# Design review: a nanobody against a Pseudomonadota cupin domain protein

The binding site on this cupin domain protein poses a mixed chemical problem. Acidic loops and a helix start rich in aspartate lie beside small apolar helix residues, and further along sits a groove of loop backbone lined with valine, isoleucine, phenylalanine and proline. A binder has to satisfy the acids and still cover the greasy parts. The binder here is a nanobody of 116 residues, numbered sequentially along the chain rather than by an antibody scheme.

Target sequence: MNELTKGPSRVIGPDEGQSFWQPGPHHGHMTIKVGPGVEDDSDPGFAFGTQVLPPGCYVREHGHARNTEILFIYEGTGSAELDGVSQRIGPGSTILLGKYVGHTITNDGAVDMKFAWFFTPPGLDDVIRAVGIPKSEGDSPPQSFERPANMPEILKAAGYATAEEIAAAVRE

Starting binder sequence: EVQLVESGGGLVQAGGSLRLFCAASGFAIRSYAIAWLRQAPGKRREWVALILQSRNIWYADSVKDRFTISRDNAKNTVSLQMNSLKPEDTAIYFCARYYGGKFDLWGQGTQVTVSS

In silico complex, binder last:
């Protein structure tokens, strides 16, 4: 027998969330708005946020062993490469990323590319915090920096697929 | 003042169990990844277990299936249940906060000694 119970609800403003500068080759920043460790709210079983990718920068190729990801572009243009196949993306583009799909996102335009990311179960949010430098509203970008030396442990814990797994996974 | 304090160490016979606790003060543990590391005499400090904000977990191969890390965000603690202990598990165990690409806060450590 189930009692009807409302889930949590709130409005999260455009400048709210946990924000982090990202190391190269991204050089931009990412903001976690919903997910574990953001607020005292319940864990919703996913993470959601936004990111800003500057001109000439890209998201390093990677894939996920345990997670599905959705990206939604709301500003700027560029390309997405999925398992070696490149397509143009811009405002309104939606990208579905299933398990073991190798992907990278490139901003080859002249303005920032801005997009939302959704990830279930959580994992990307852990990586954002682990590799990034905390950012407050109005901060200047830091000097370029590199990922930590212990990334393999963190990526494995967060559910990232290895390059070998991505290469070996078969399409249906 | 921000700090991590380990407890629960001690002397135990091989095959026994211990539970370590890492208590945080001055910050909310829910927002951070926490690791247990250990250092045996004359050896480098090594990762034992890691628990992320999402509760995703990594274990070193040498402790997999014997140790269990967990976090209690309401109590502001992380714990390490250590079962089937072996003499080679003898070490000082540290909890550490992982943030901004590094371990930026360490506890003082708690000694675990496993006798034959």
């Amino acid at each position: 027998m189930n009692e009807l119970t409302k889930g949590p609800s709130r409005v999260i403003g455009p400048d709210e969330g946990q924000s982090f500068w990202q190391p190269g080759p991204h050089h931009g920043h990412m903001t976690i708005k919903v997910g574990p460790g953001v607020e005292d709210d319940s864990d919703p079983g996913f993470a959601f946020g936004t990111q800003v990718l500057p001109p000439g920068c890209y998201v390093r190729e990677h894939g996920h062993a345990r997670n599905t990801e959705i990206l939604f572009i709301y500003e700027g243009t560029g390309s997405a490469e999925l398992d070696g196949v490149s397509q143009r993306i811009g405002p309104g583009s939606t990208i579905l990323l299933g398990k073991y799909v190798g992907h990278t996102i490139t901003n080859d335009g002249a303005v920032d590319m801005k997009f939302a990311w959704f990830f279930t179960p959580p994992g990307l949010d852990d990586v954002i915090r682990a590799v990034g430098i905390p950012k407050s509203e109005g901060d200047s970008p830091p000097q370029s920096f590199e990922r930590p030396a212990n990334m393999p442990e963190i990526l494995k814990a967060a559910g990232y697929a290895t390059a070998e797994e991505i290469a070996a996974a078969v399409r249906e | 003042e921000v700090q991590l304090v380990e407890s629960g160490g001690g002397l135990v016979q091989a095959g026994g169990s211990l539970r370590l606790f890492c208590a945080a003060s001055g910050f909310a543990i829910r927002s951070y990844a926490i690791a247990w590391l250990r250092q045996a005499p004359g050896k480098r400090r090594e990762w034992v277990a890691l628990i992320l904000q999402s509760r995703n977990i990594w274990y070193a191969d040498s402790v997999k299936d014997r140790f269990t890390i967990s976090r209690d965000n309401a109590k502001n603690t992380v714990s390490l249940q250590m079962n089937s202990l072996k003499p080679e598990d003898t070490a000082i165990y540290f909890c550490a906060r992982y943030y901004g690409g590094k371990f930026d806060l360490w506890g003082q450590g708690t000694q675990v000694t496993v006798s034959s």

Structures and outcomes alike are computed, not measured: each effect comes from comparing a structure prediction model's interface scores for the mutant and its parent sequence.

## 1. Asn56Phe and Phe103Tyr

Here's what Asn56Phe with Phe103Tyr does to this binder: it is predicted to lower affinity by a large margin. In the parent sequence, the side chain of Asn56, in CDR2, hydrogen-bonds to the target's Asp126 and to the backbone of Pro122. Phe103, in CDR3, has no lasting target contact. The mutant's placement is too uncertain to read new contacts. Phenylalanine cannot replace asparagine's hydrogen bonds, which may be part of the problem. The parent sequence stands.

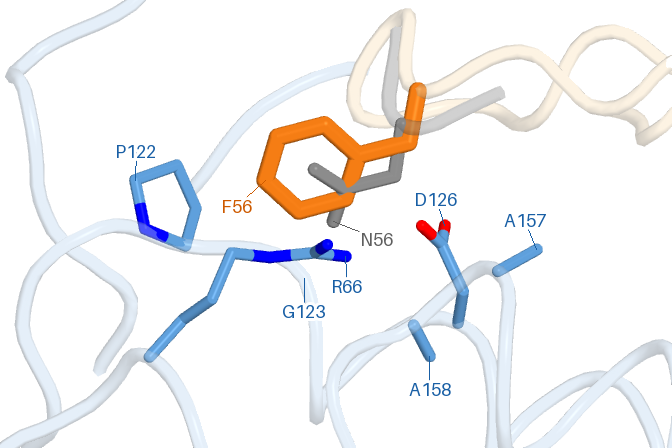
Asn56Phe, with the old side chain in gray, the new one in orange and target residues including Arg66, Pro122 and Asp126 in blue. Only one of the repeated predictions is pictured each time, with dashes for its possible hydrogen bonds; only those that persist from model to model count as bonds in the text.

## 2. Arg30Asn and Gly101Arg

Predicted binding affinity following Arg30Asn and Gly101Arg turns out higher. Residue 30, in CDR1, only grazes the target's acidic loop before and after. In CDR3, Gly101 starts with a backbone-to-backbone hydrogen bond to Ala130. Arg101 instead sends its side chain to the backbones of Val131 and Glu146, and packs against Val131, Gly132, Ile133, Phe145 and Pro148. A long, polar-tipped side chain plausibly suits this groove, though the two mutations are not separated. Both carry forward into the new parent sequence.

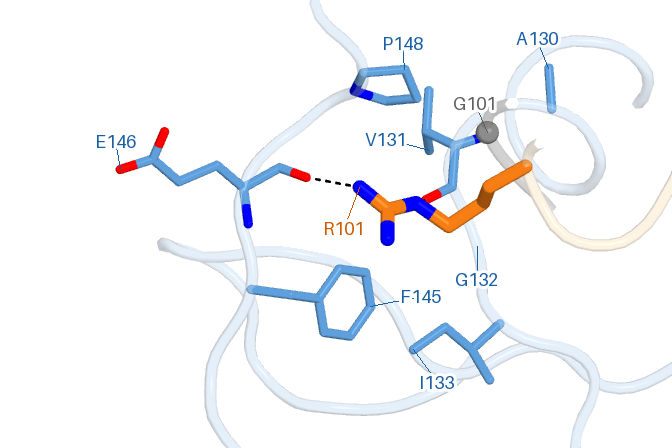
Gly101Arg beside target residues Val131, Gly132, Phe145, Glu146 and Pro148.

## 3. Asn30Arg and Gln53Pro

Affinity annotation (Asn30Arg, Gln53Pro): predicted to be essentially no departure from the running best. Arg30 now packs on the target's Asp40 and Asp41 and forms a salt bridge with Asp41. In CDR2, Gln53 gives up its backbone hydrogen bond to Asp126 on becoming proline, but still packs on Arg129. The gain and the loss may offset each other. Neither mutation is kept.

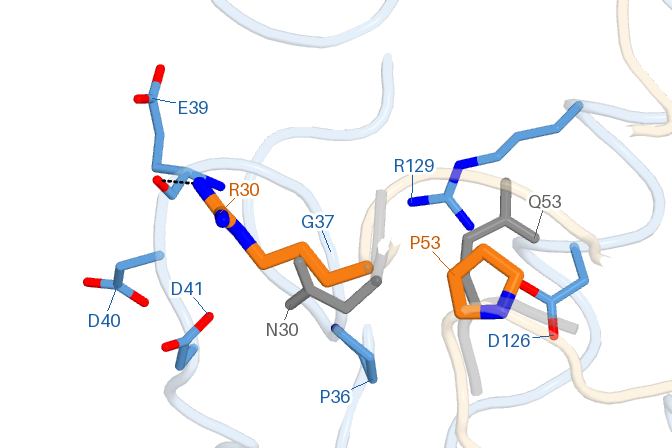
Asn30Arg and Gln53Pro, with target residues Asp40, Asp41, Asp126 and Arg129.

## 4. Asn30Ser and Ser54Lys

Here's what Asn30Ser with Ser54Lys does to this binder: it lowers predicted affinity severely. Ser54, in CDR2, hydrogen-bonds to the target's Asp126 through both its side chain and its backbone, while Asn30 is marginal. The mutant yields no trustworthy pose. Lysine's positive charge ought to suit an aspartate, so charge does not explain the drop; its bulk, in place of a small serine, is a likelier reason. The parent sequence keeps Asn30 and Ser54.

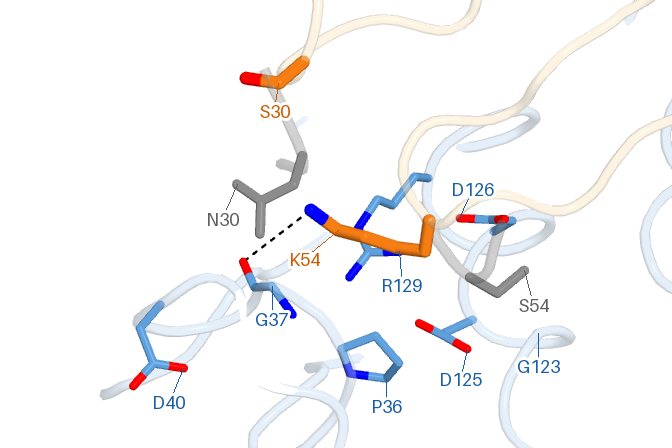
Ser54Lys and Asn30Ser, with target residues Pro36, Asp40, Asp125 and Asp126.

## 5. Trp58Asn and Arg101Tyr

Predicted binding affinity following Trp58Asn and Arg101Tyr turns out much lower. Trp58, in CDR2, packs on the target's Glu153; Asn58 hydrogen-bonds to that residue's backbone and touches Lys156 and Ala157. Tyr101 keeps a side-chain hydrogen bond to the backbone of Glu146 and still packs on Val131, Phe145 and Pro148, but loses the bond to Val131's backbone. With so many contacts surviving, the contacts do not explain the size of the fall. Both mutations are dropped.

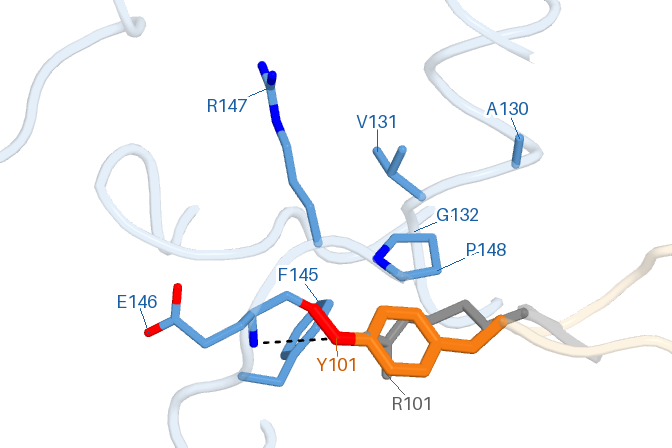
Arg101Tyr beside target residues Val131, Phe145, Glu146, Arg147 and Pro148.

## 6. Asn30Tyr and Ser31Arg

Affinity annotation (Asn30Tyr, Ser31Arg): a predicted improvement over the running best. Both residues sit in CDR1. Where Asn30 merely grazes the target, Tyr30 packs on Gly37, Asp40 and Asp41. Ser31's side chain hydrogen-bonds to the backbone of Gly37; Arg31's reaches the backbones of Val38 and Glu39 instead. Arginine's positive charge probably also suits this acidic loop. The pair joins the parent sequence, with credit shared between them.

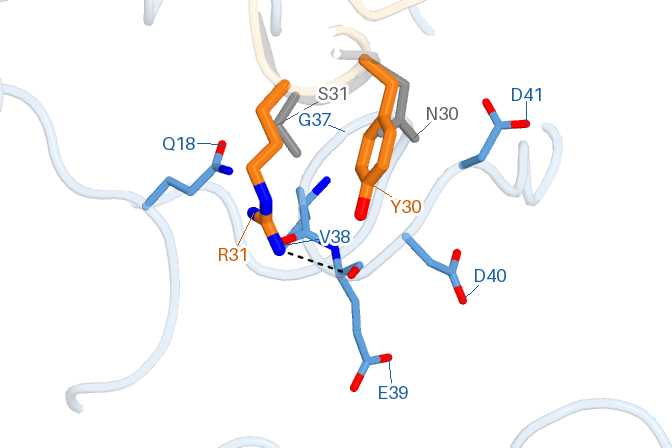
Asn30Tyr and Ser31Arg against target residues Gly37, Val38, Glu39, Asp40 and Asp41.

## 7. Tyr30Lys and Leu52Arg

Here's what Tyr30Lys with Leu52Arg does to this binder: predicted affinity drops heavily. Tyr30 has been packing on the target's acidic loop, and Leu52, in CDR2, on Asp126, Ala157 and Ala158. The mutant has no reliable placement, so its own contacts stay unknown. Arginine at 52 would put a charge against two alanines, a plausible cost even with Asp126 nearby. Tyr30 and Leu52 remain.

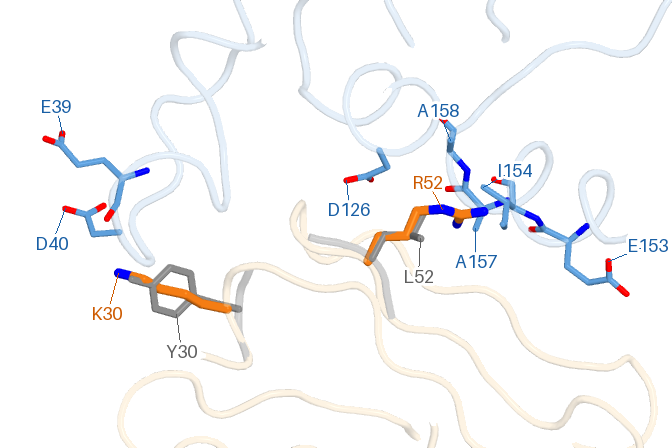
Leu52Arg and Tyr30Lys laid onto the earlier design's pose, with target residues Asp40, Asp126, Ala157 and Ala158.

## 8. Leu50Phe and Leu52Phe

Predicted binding affinity following Leu50Phe and Leu52Phe turns out higher. Both positions are in CDR2. Phe50 loses the packing that Leu50 had on the target's Ile154, while Phe52 stays on Asp126 and Ala157. Nearby, Ser54 gains a hydrogen bond to Asp125, and Asn56 gains bonds to Asp126 and the backbone of Gly123. The larger aromatic side chains may help settle this loop, but the direct contacts alone do not show why. Both mutations enter the parent sequence.

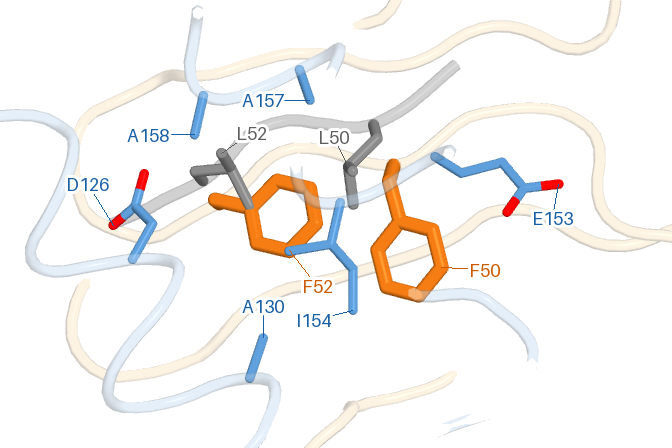
Leu52Phe and Leu50Phe, with target residues Asp126, Ile154, Ala157 and Ala158.

## 9. Phe52Tyr and Arg101Gln

Affinity annotation (Phe52Tyr, Arg101Gln): a large predicted decline from the running best. Phe52 packs on the target's Asp126 and Ala157. Arg101 packs on Val131, Gly132 and Phe145, and its side chain hydrogen-bonds to the backbone of Glu146. The mutant cannot be placed with confidence. Glutamine is shorter than arginine and uncharged, so it may not fill the groove as well, but the pairing leaves the blame unassigned. The parent sequence is unchanged.

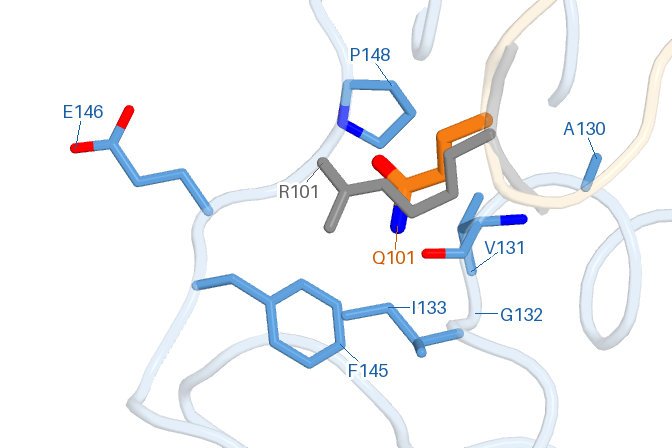
Arg101Gln laid onto the earlier design's pose, with target residues Val131, Gly132, Phe145 and Glu146.

## 10. Phe52Trp and Tyr98Trp

Here's what Phe52Trp with Tyr98Trp does to this binder: it lowers predicted affinity. Trp52 trades Ala157 for the target's Ala130 and Ile154. Trp98, in CDR3, adds Pro148, Met151 and a side-chain hydrogen bond to the backbone of Ala130, which Tyr98 only packs on. Meanwhile Gln53 loses its backbone bond to Asp126, and Ser54 its bond to Asp125. Perhaps the extra bulk costs more in neighboring polar contacts than it gains. Phe52 and Tyr98 stay.

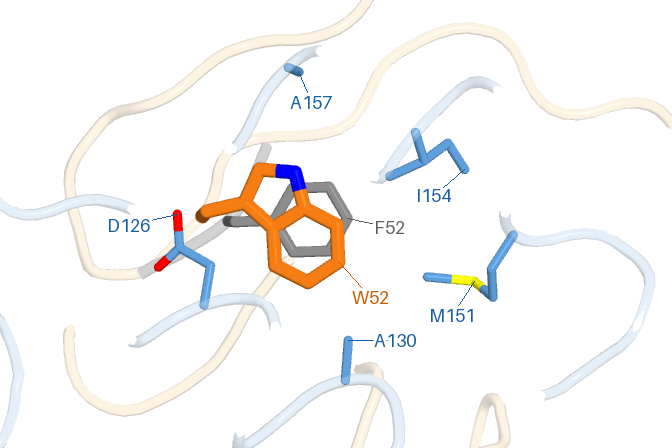
Phe52Trp beside target residues Asp126, Ala130, Ile154 and Ala157.

## 11. Ser54Glu and Tyr99Gln

Predicted binding affinity following Ser54Glu and Tyr99Gln turns out far lower. Ser54 packs on the target's Pro36 and hydrogen-bonds to Asp125 and Asp126; Tyr99, in CDR3, packs on Phe20 and Pro134. No dependable pose emerges for the mutant. Glutamate, like the lysine tried earlier, is much bulkier than serine, and it also brings a negative charge towards two aspartates. Neither mutation is adopted.

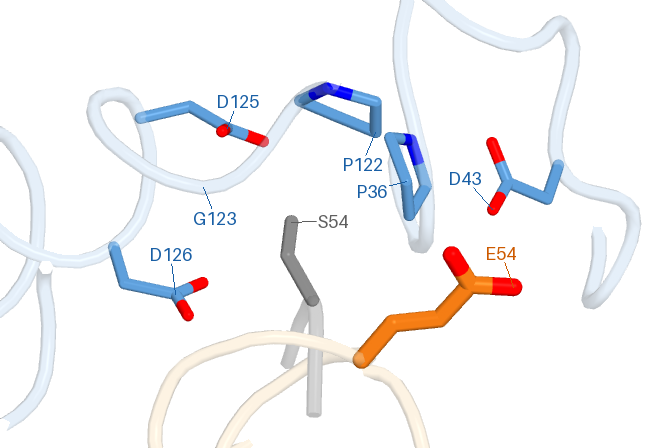
Ser54Glu laid onto the earlier design's pose, with target residues Pro36, Asp125 and Asp126.

## 12. Tyr99Asn and Gly100Asp

Affinity annotation (Tyr99Asn, Gly100Asp): a predicted decline from the running best. Asn99 has no lasting contact where Tyr99 covers the target's Phe20 and Pro134. Its neighbor Asp100 does pack on Pro134, which Gly100 only brushes. Further off, Gln53 loses its backbone bond to Asp126. A small polar side chain is probably a poor substitute for an aromatic ring over this apolar pair. The parent sequence keeps Tyr99 and Gly100.

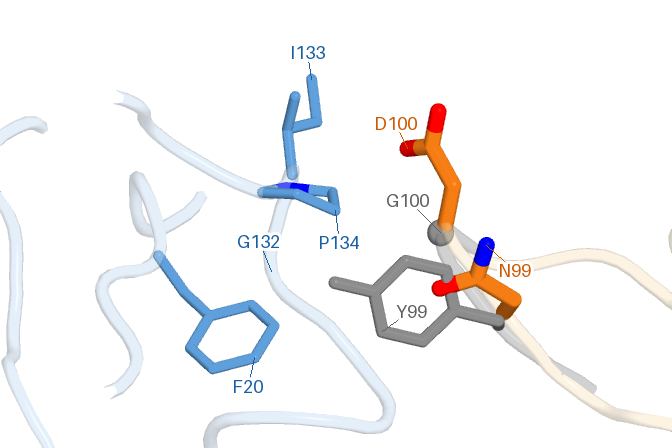
Gly100Asp and Tyr99Asn, with target residues Phe20, Gly132, Ile133 and Pro134.

## 13. Tyr99Leu and Gly100Met

Here's what Tyr99Leu with Gly100Met does to this binder: it cuts predicted affinity sharply. Leu99, though apolar, finds no steady contact, and Met100 packs on the target's Pro134. Gln53's backbone bond to Asp126 and Ser54's bond to Asp125 both disappear. Leucine lacks tyrosine's aromatic ring, so greasiness alone may not be enough here. Both mutations are set aside.

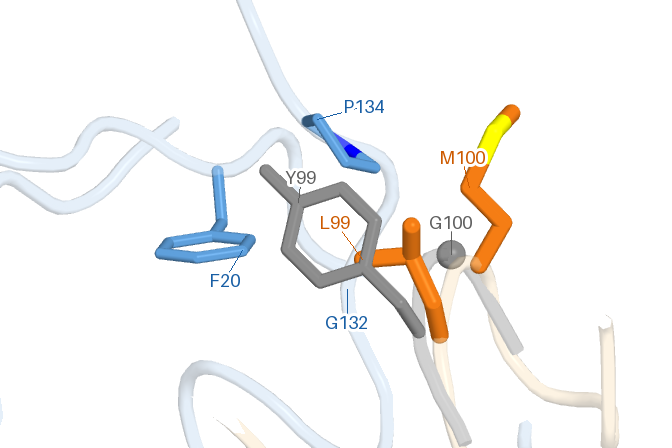
Gly100Met and Tyr99Leu, with target residues Phe20, Gly132 and Pro134.

## 14. Arg31Asn and Asn56Ile

Predicted binding affinity following Arg31Asn and Asn56Ile turns out lower. Asn31's side chain hydrogen-bonds to the backbone of the target's Gly37, replacing Arg31's bonds at Val38 and Glu39. Ile56 still packs on Gly123, Ala157 and Ala158, but Asn56's hydrogen bonds to Arg66, Asp126 and the backbone of Gly123 are gone. Isoleucine's side chain cannot hydrogen-bond, a likely contributor. Arg31 and Asn56 are retained.

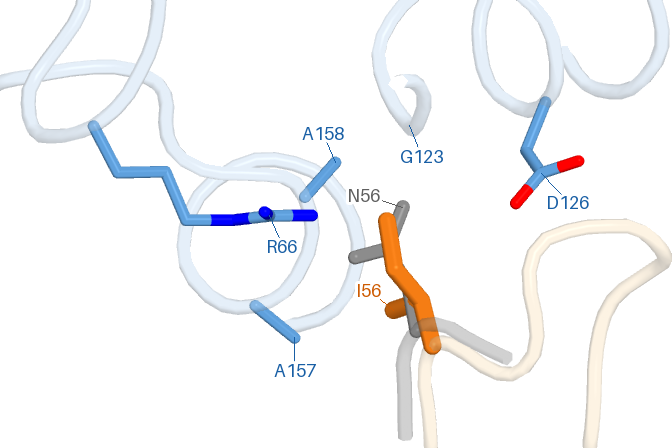
Asn56Ile beside target residues Arg66, Gly123, Asp126, Ala157 and Ala158.

## 15. Arg55Lys and Tyr98Gln

Affinity annotation (Arg55Lys, Tyr98Gln): predicted to be nearly level with the running best. Residue 55, in CDR2, only skims the target's Asp126 as either arginine or lysine, and both carry a positive charge. Gln98 barely meets Ala130, on which Tyr98 packs. Since little contact is at stake at either position, a small effect is unsurprising. The parent sequence is left as it was.

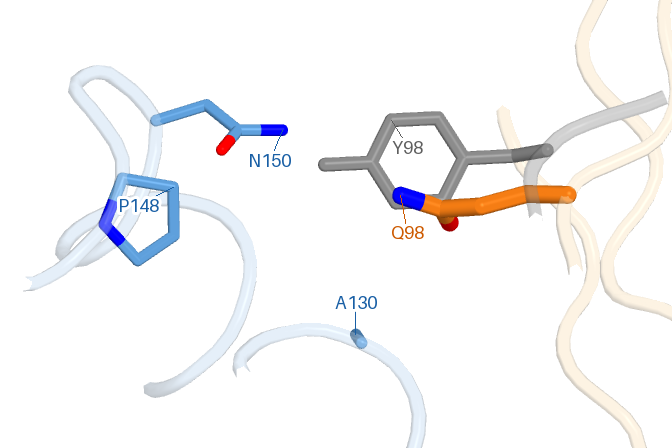
Tyr98Gln, with target residues Ala130, Pro148 and Asn150.

## The final design

The best design is the parent sequence set by Leu50Phe and Leu52Phe, which also carries Asn30Tyr, Ser31Arg and Gly101Arg. It is predicted to bind far better than the starting binder, with a confidently modelled interface.

Final binder sequence: EVQLVESGGGLVQAGGSLRLFCAASGFAIYRYAIAWLRQAPGKRREWVAFIFQSRNIWYADSVKDRFTISRDNAKNTVSLQMNSLKPEDTAIYFCARYYGRKFDLWGQGTQVTVSS

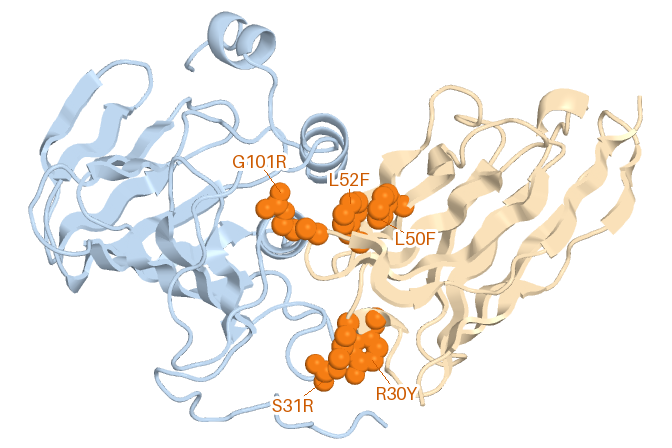
The whole complex, with the target in pale blue, the binder in pale orange and the side chains that differ from the start as orange spheres.

## What this target wants from a binder

The predictions favor a binder that meets each part of the site with different chemistry. Against the acidic loop at Gly37 to Asp41, they favor an aromatic residue at 30 and arginine at 31, though these arrived together. At 52, phenylalanine is the best choice seen; arginine, tyrosine and tryptophan all come in losing pairs.

Around Asp125 and Asp126, the predictions favor a small serine at 54 and a hydrogen-bonding asparagine at 56. Avoid long charged side chains at 54 and apolar ones at 56. At 99, keep tyrosine over Phe20 and Pro134: glutamine, asparagine and leucine all accompany declines. At 101, arginine fits the groove from Val131 to Glu146 better than the tyrosine or glutamine pairings do.

Positions 55 and 98 look more tolerant, though tryptophan at 98 belongs to a losing pair. One blemish remains untested: the binder's Lys64 sits close to the target's Lys156, where like charges should repel. Because every mutant here changes two residues, single mutations would be the most useful next check.